Designing a nanobody against acyl carrier protein

A methionine, the very first residue of the target chain, lies at the site where this nanobody is modelled against acyl carrier protein. Every structure here, and every effect of a sequence change, is computed rather than measured.

Target: MNNILESDVGKRVVAVISKKFNIKEEINGSANFINDFGADSIDVVELIMELEEEFGIEIPAEESEKILTADLAILYIQAHI

Starting nanobody: QVQLVESGGGLVQSGDSLRLSCTASGRLADLYAVGWYRQAPGKRRELVADIDNEGIIDYADSVKGRFTISRDNTKDTVYLQMNSLKPEDTAVYYCNALSAKELALYWGKGTQVTVSS

Structure prediction before any mutation:
């Protein structure tokens, strides 16, 4: 799990998340955006849109509903770029 | 869906060893990564060790040289061998698993490890 955070995709995903939520410390890849970072549903939608822009991909709504941690975001993006 | 069941926790003395087991309801070999986290009272949950589907292992600095993660795909079980235990290792230990196929993160219910001085 820490391994995927160190990949090229992982570093870029962590950067987007840290900027969105103003996180200064190291992110635990299993941390939940809602429960652990205090995100609401709008924050998550905005984050997904920012990830789509960063990587030039489209994330379907069904998949985006599952992406509530950095680990899950990285796994999805790695499989679709 | 994958269910994870931890076992092996307990009360031990400083310097003792303990082995935790985490059994998955599905094929462990099909999971991207499995690992152990712990949470002490008043602290955030932290990574202890994980092992991915290629056998790459990562340890928290605080446990390096004392703890060993391993997996047995024939038993669908992940182990954490904890040697030279310290009171600072006292926590609830959680198994987790990351599934790329299902795009899901699974957690066990946790097992308590208490190390007395």
């Amino acid at each position: 799990m820490n391994n995927i955070l160190e990949s090229d995709v992982g570093k870029r995903v962590v950067a987007v998340i840290s900027k969105k939520f103003n996180i200064k410390e190291e992110i635990n890849g299993s941390a939940n955006f809602i429960n652990d970072f205090g995100a609401d549903s709008i924050d998550v939608v905005e984050l997904i849109m920012e990830l789509e822009e960063e990587f030039g991909i489209e994330i379907p709504a069904e998949e985006s509903e599952k992406i509530l941690t950095a680990d899950l975001a990285i796994l999805y993006i790695q499989a679709h770029i | 869906q994958v269910q994870l069941v931890e076992s092996g926790g307990g009360l031990v003395q400083s310097g003792d060893s303990l082995r935790l087991s985490c059994t998955a309801s599905g094929r462990l070999a099909d999971l991207y990564a499995v690992g152990w986290y712990r949470q002490a009272p008043g602290k955030r949950r932290e990574l202890v060790a994980d092992i991915d589907n290629e056998g790459i292992i990562d340890y928290a600095d605080s446990v390096k040289g004392r703890f060993t993660i391993s997996r047995d795909n024939t038993k669908d079980t992940v182990y954490l061998q904890m040697n030279s235990l310290k009171p600072e290792d006292t926590a609830v230990y959680y198994c987790n698993a990351l599934s790329a196929k299902e795009l899901a993160l699974y957690w066990g219910k946790g097992t308590q490890v208490t190390v007395s001085s």

Numbering runs sequentially along each chain, not by an antibody scheme. Each step changes the reference, meaning the best binder so far, beginning with the starting nanobody.

Problem 1. How does I56T alter the predicted interaction with the target?

Solution. It diminishes it. The binder's I56, in CDR2, only grazes target N3, yet the smaller, polar threonine leaves no reliable binding pose. So faint a contact does not explain the loss.

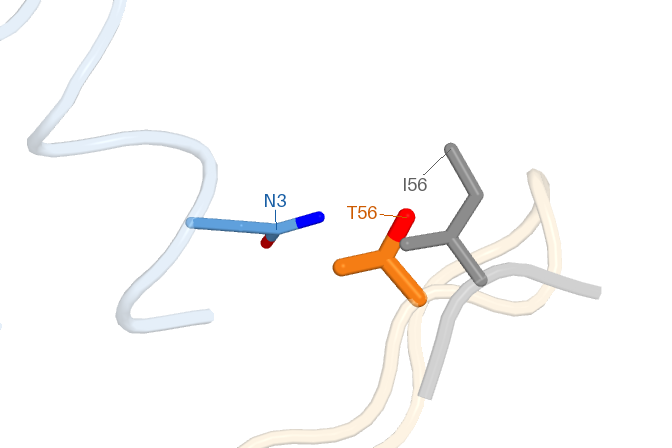
I56T beside target N3, with the old side chain gray, the new one orange and target residues blue. Here and below, any dashes link polar atoms that lie close in one sampled model; the text counts only contacts that most of the models share.

Problem 2. Could Y32W with L98K cost the binder some of its predicted grip?

Solution. Yes, the modelled grip loosens, and the pose becomes uncertain. The binder's Y32, in CDR1, rests on target I4 and L75, while its L98, in CDR3, lies against target M1, D71, L72 and L75. A bulkier ring or a charge could each disturb this largely hydrophobic patch.

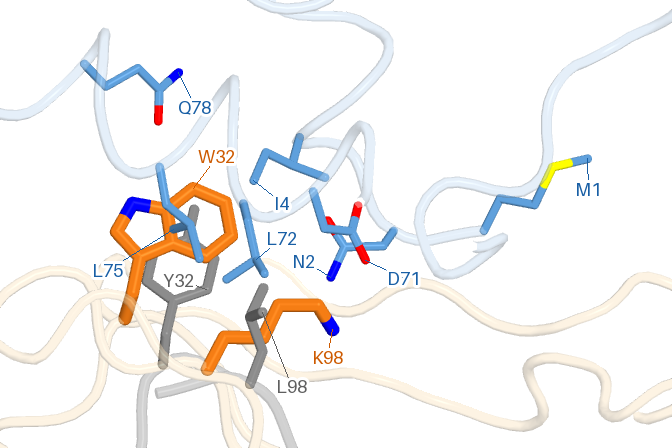
Y32W and L98K with target M1, I4, D71, L72 and L75.

Problem 3. I need predicted binding at least as good as the reference's. Does D52T clear that bar?

Solution. No, it falls short, with no dependable pose. The binder's D52, in CDR2, hydrogen-bonds to target N3, and threonine's hydroxyl may be a poor substitute for the carboxylate.

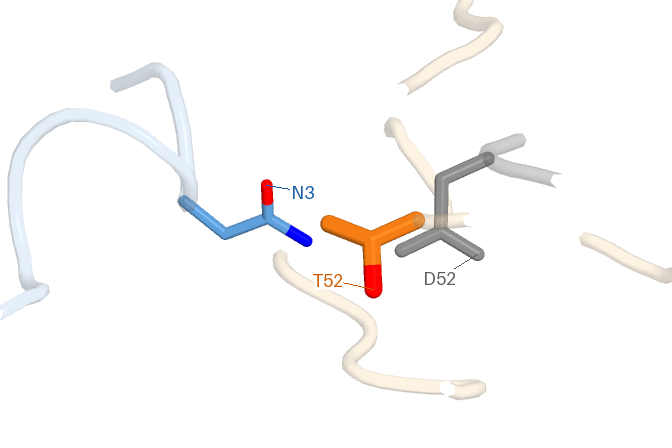
D52T beside target N3.

Problem 4. What do A33M and I56T together do to the computed interaction?

Solution. They diminish it, leaving the placement unsettled. The binder's small A33, in CDR1, sits against target M1, where methionine may crowd it. But I56T, beside target N3, already hurts alone, so A33M cannot be judged here.

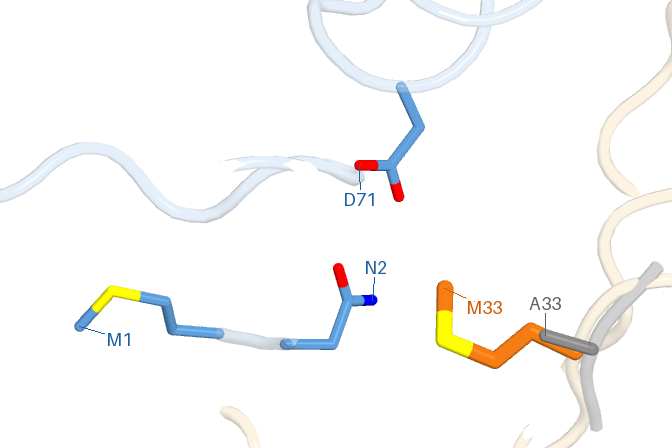
A33M with target M1, N2 and D71.

Problem 5. Could A97L with L105D weaken the modelled grip?

Solution. No, the predicted grip tightens greatly, and this variant becomes the reference. In CDR3, binder position 97 has no lasting target contact before or after. The binder's L105 lay against target S30, whereas aspartate just brushes target T69 and L72.

Target S30 trades hydrogen bonds with binder Y37 and N96 for side-chain and backbone bonds with binder R45, a framework residue that also gains a salt bridge to target D36. This rearrangement plausibly explains the gain, though the step does not separate the two changes.

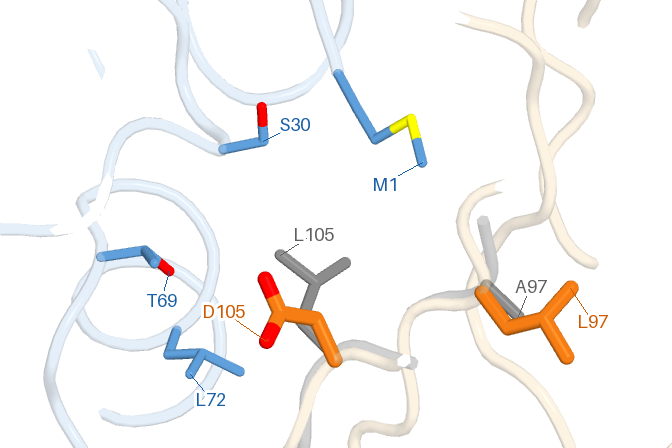
A97L and L105D with target M1, S30, T69 and L72.

Problem 6. Does Y32Q with A100V at least match the reference in predicted binding?

Solution. No, it falls far short and cannot be placed reliably. Glutamine removes the binder's aromatic ring from target I4 and L75, while valine adds bulk where the binder's A100, in CDR3, skims target L75. Either could be responsible.

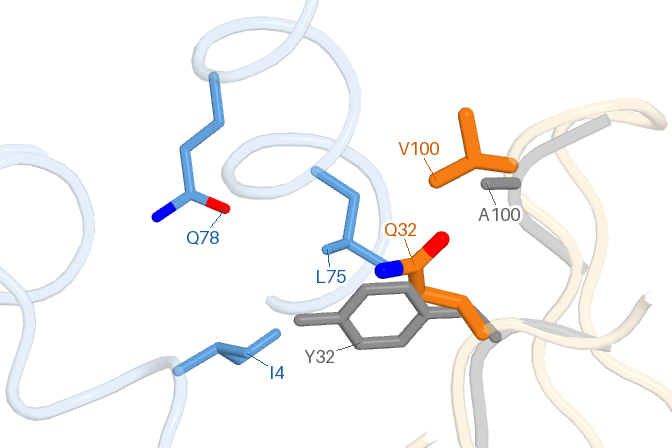
Y32Q and A100V with target I4, L75 and Q78.

Problem 7. How do V34W and G35W alter the modelled interaction?

Solution. They diminish it sharply, and no clear pose remains. Both CDR1 residues of the binder only graze target M1. Two tryptophans probably demand more room than the interface or the nanobody's own fold can offer.

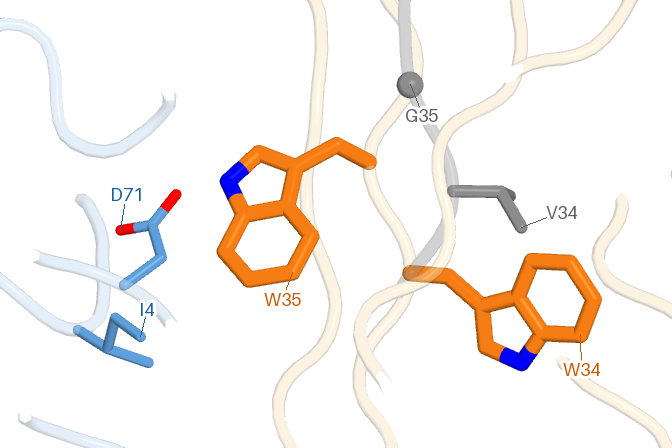
V34W and G35W with target I4 and D71.

Problem 8. Could V34M with L98T cost the binder predicted grip?

Solution. Yes, the computed grip loosens greatly, and the pose is in doubt. The binder's V34 hardly meets target M1, but its L98 contacts target M1, D71, L72 and L75. Short, polar threonine may cover that patch poorly, although V34M could share the blame.

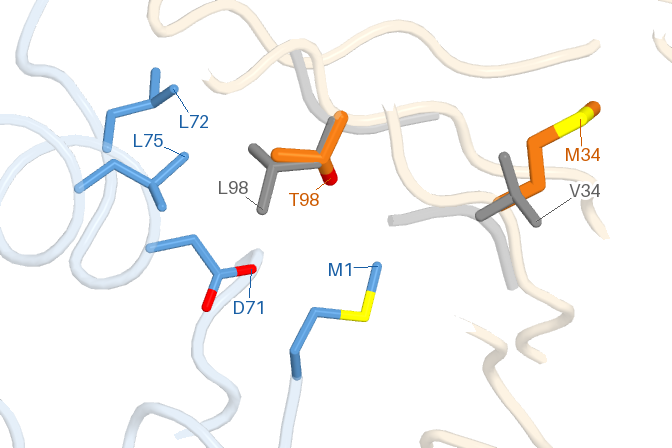
V34M and L98T, laid onto the earlier design's pose, with target M1, D71, L72 and L75.

Problem 9. I need a binder predicted to be no weaker than the reference. Does G55Y qualify?

Solution. Yes, it roughly matches it. Neither glycine nor tyrosine at this CDR2 position keeps contact with the target, which probably explains the indifference. The change is not carried forward.

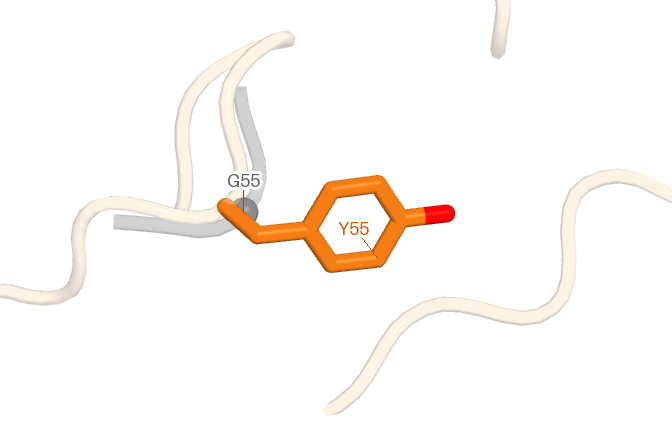
G55Y, with no target residue close enough to be drawn.

Problem 10. What effect do D50E and L103N have on the predicted interaction?

Solution. It is greatly diminished, with no trustworthy pose. The binder's D50, in CDR2, lies against target M1, and its L103, in CDR3, nestles among target E63, K66, I67, L72 and Y76. Lengthening the first or making the second polar could spoil the fit.

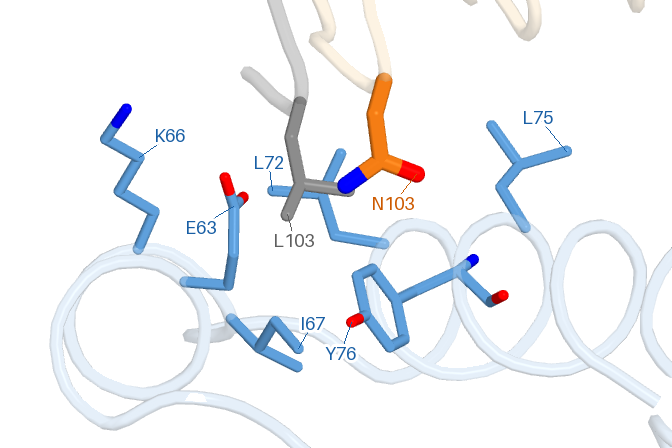
L103N with target E63, K66, I67, L72 and Y76.

Problem 11. Could I56T with D58Y loosen the modelled grip?

Solution. No, the predicted grip tightens, and both changes enter the reference. Binder position 56 still only brushes target N3. At position 58, also in CDR2, a hydrogen bond to target N2 gives way to tyrosine packing against that residue, perhaps offering a broader surface. Since I56T hurt the starting design, D58Y is the likelier contributor, but it is never tested alone.

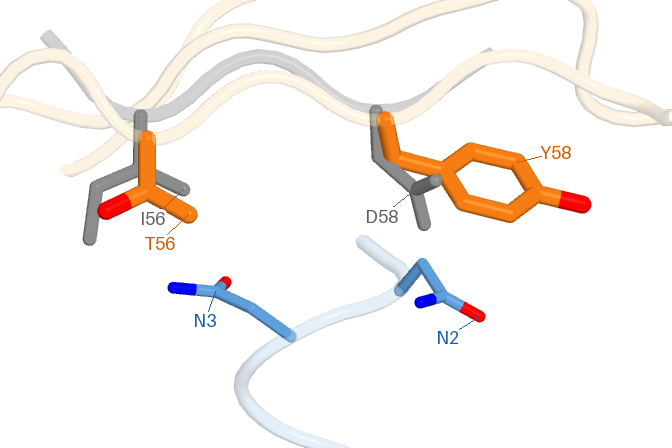
I56T and D58Y with target N2 and N3.

Problem 12. Does N96R with S99F meet the reference's standard of predicted binding?

Solution. No, it falls short. In the binder's CDR3, N96 rested on target M1, whereas arginine lies against target S30 and forms a salt bridge with target D71. Position 99 swaps a faint touch on target L75 for one on L72. Meanwhile binder R45 loses its bonds to target S30 and D36, which may outweigh the new bridge.

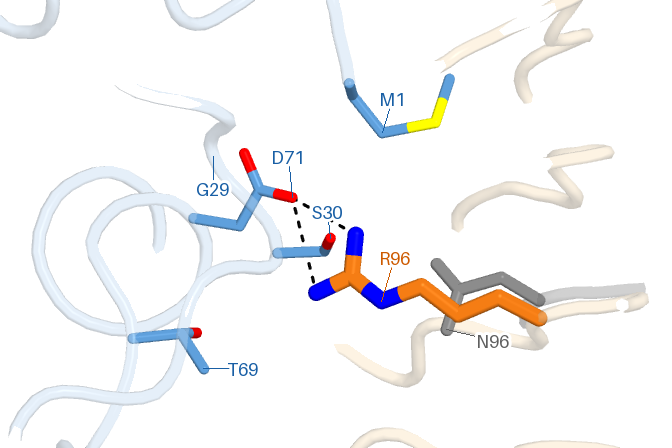
N96R with target M1, G29, S30, T69 and D71.

Problem 13. How do A33L and D52E alter the computed interaction?

Solution. They diminish it greatly. Binder position 33 leaves target M1 and merely skims target N2 and I4, while E52 contacts target N3 without the old hydrogen bond. Binder D50 gains a bond to target N3, and binder Y58 reaches target M1. However, binder Y37 leaves target S30, and binder R45 loses its links to that residue's backbone and to target D36. The longer side chains seem to shift the whole fit.

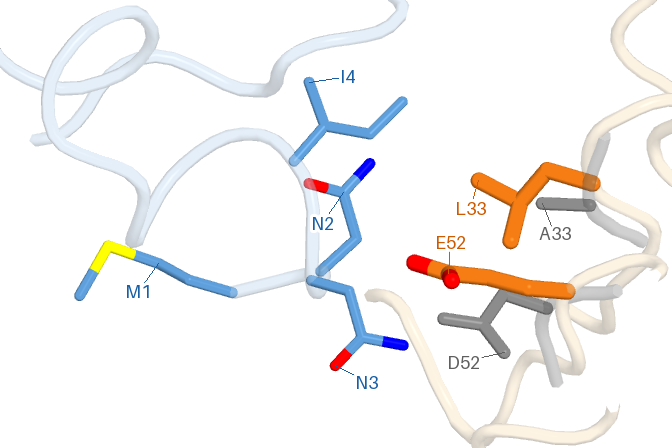
A33L and D52E with target M1, N2, N3 and I4.

Problem 14. Could A104G cost the binder some predicted grip?

Solution. Yes, the modelled grip loosens greatly. Both alanine and glycine only graze target L72, but the binder's neighboring D105 now presses on L72 and approaches the like charge of target D71. Binder Y37, R44 and R45 lose contacts with target S30, E25 and N28, respectively. Alanine may help hold CDR3 in a suitable shape.

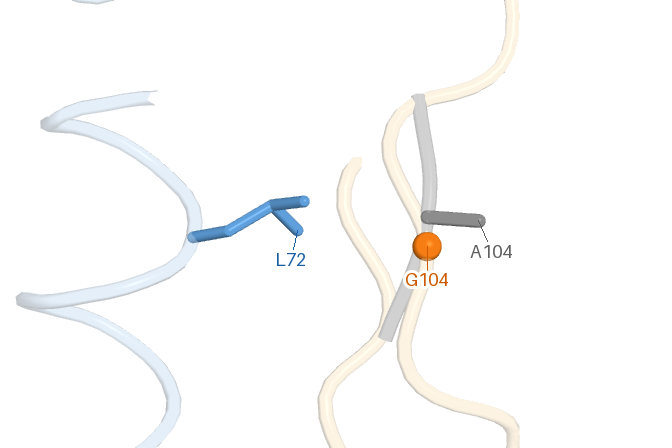
A104G beside target L72.

Problem 15. I need to at least equal the reference's predicted binding. Does A33M with A104P manage it?

Solution. No, it falls far short, without a credible pose. Methionine enlarges the binder residue against target M1, and proline constrains the CDR3 backbone near target L72. Crowding, an altered loop shape or both could be at work.

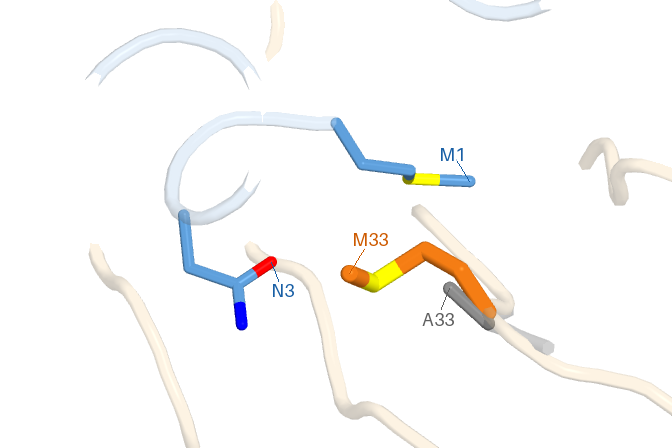
A33M, laid onto the earlier design's pose, with target M1 and N3.

Problem 16. What does A33E do to the modelled interaction?

Solution. It diminishes it greatly. The glutamate lies against target N3 instead of M1, and binder D52 loses its hydrogen bond to N3. Binder R45 also loses its links to the target's S30 backbone and D36. Charge may contribute, but every variant with a larger residue here fares worse, suggesting limited room.

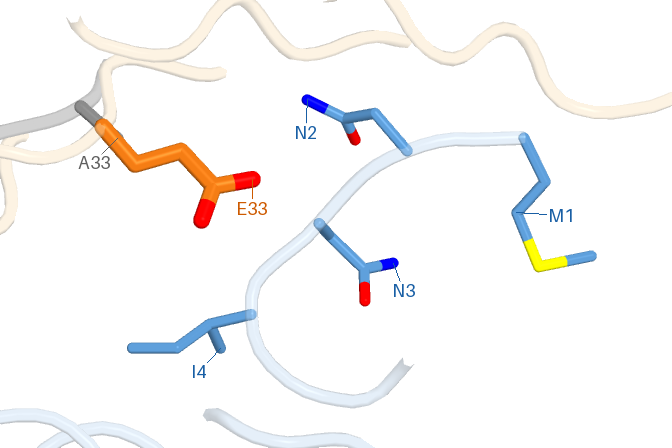
A33E with target M1, N2, N3 and I4.

Problem 17. Could L98Y weaken the predicted grip?

Solution. Yes, the computed grip loosens greatly, and no firm pose emerges. The binder's L98 fits against target M1, D71 and L75. Together with the lysine and threonine variants, this isolated change suggests that the spot suits leucine's particular size and nonpolar shape.

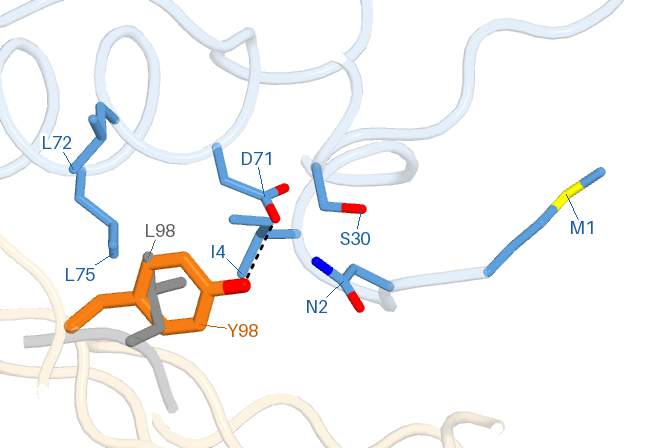
L98Y with target M1, I4, D71, L72 and L75.

Problem 18. Does L97A hold up against the reference in predicted binding?

Solution. Yes, it surpasses it and becomes the reference. The binder's leucine had no lasting target contact, and the restored alanine just brushes target M1, too little to explain the gain. The reversal suggests that L105D, rather than A97L, drove the improvement in step 5.

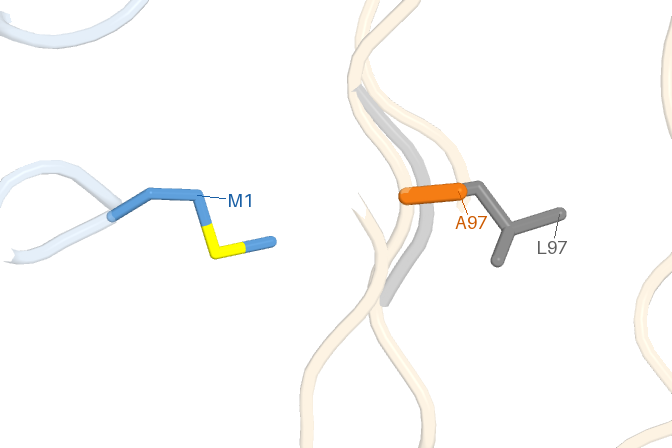
L97A beside target M1.

The best design overall carries I56T, D58Y and L105D. It has a confidently modelled interface and is predicted to bind far better than the starting nanobody.

Final nanobody: QVQLVESGGGLVQSGDSLRLSCTASGRLADLYAVGWYRQAPGKRRELVADIDNEGTIYYADSVKGRFTISRDNTKDTVYLQMNSLKPEDTAVYYCNALSAKELADYWGKGTQVTVSS

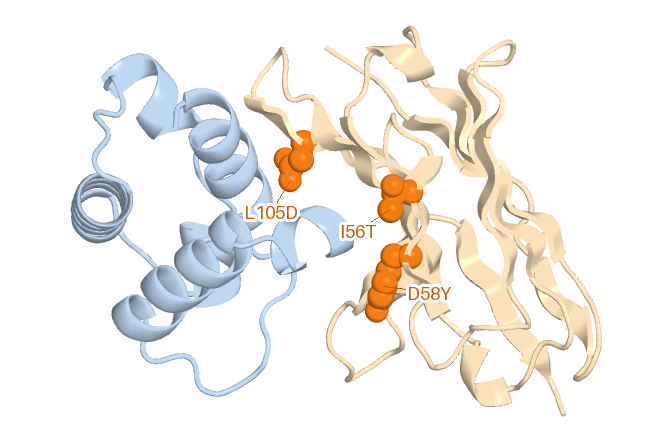
The final complex, with the target pale blue, the binder pale orange and side chains that differ from the start as orange spheres.

Against this target, the predictions favor a close fit around its M1, supplied by the binder's small A33, leucine at 98, D50 and N96. They favor keeping binder Y32 on target I4 and L75, and the hydrophobic binder L103 among target E63, K66, L72 and Y76. Target N2 and N3 are well served by binder aspartates at 50 and 52 for hydrogen bonds, with Y58 and T56 packing alongside.

The framework matters too: binder R44 pairs with target E25, and binder R45 engages target N28, S30 and D36, an arrangement that emerges with aspartate at binder position 105. Alanine is preferred at binder positions 97 and 104. The predictions disfavor enlarging binder position 33, adding two bulky residues at 34 and 35, replacing L98 or D52, and buying a new salt bridge at the expense of those framework bonds.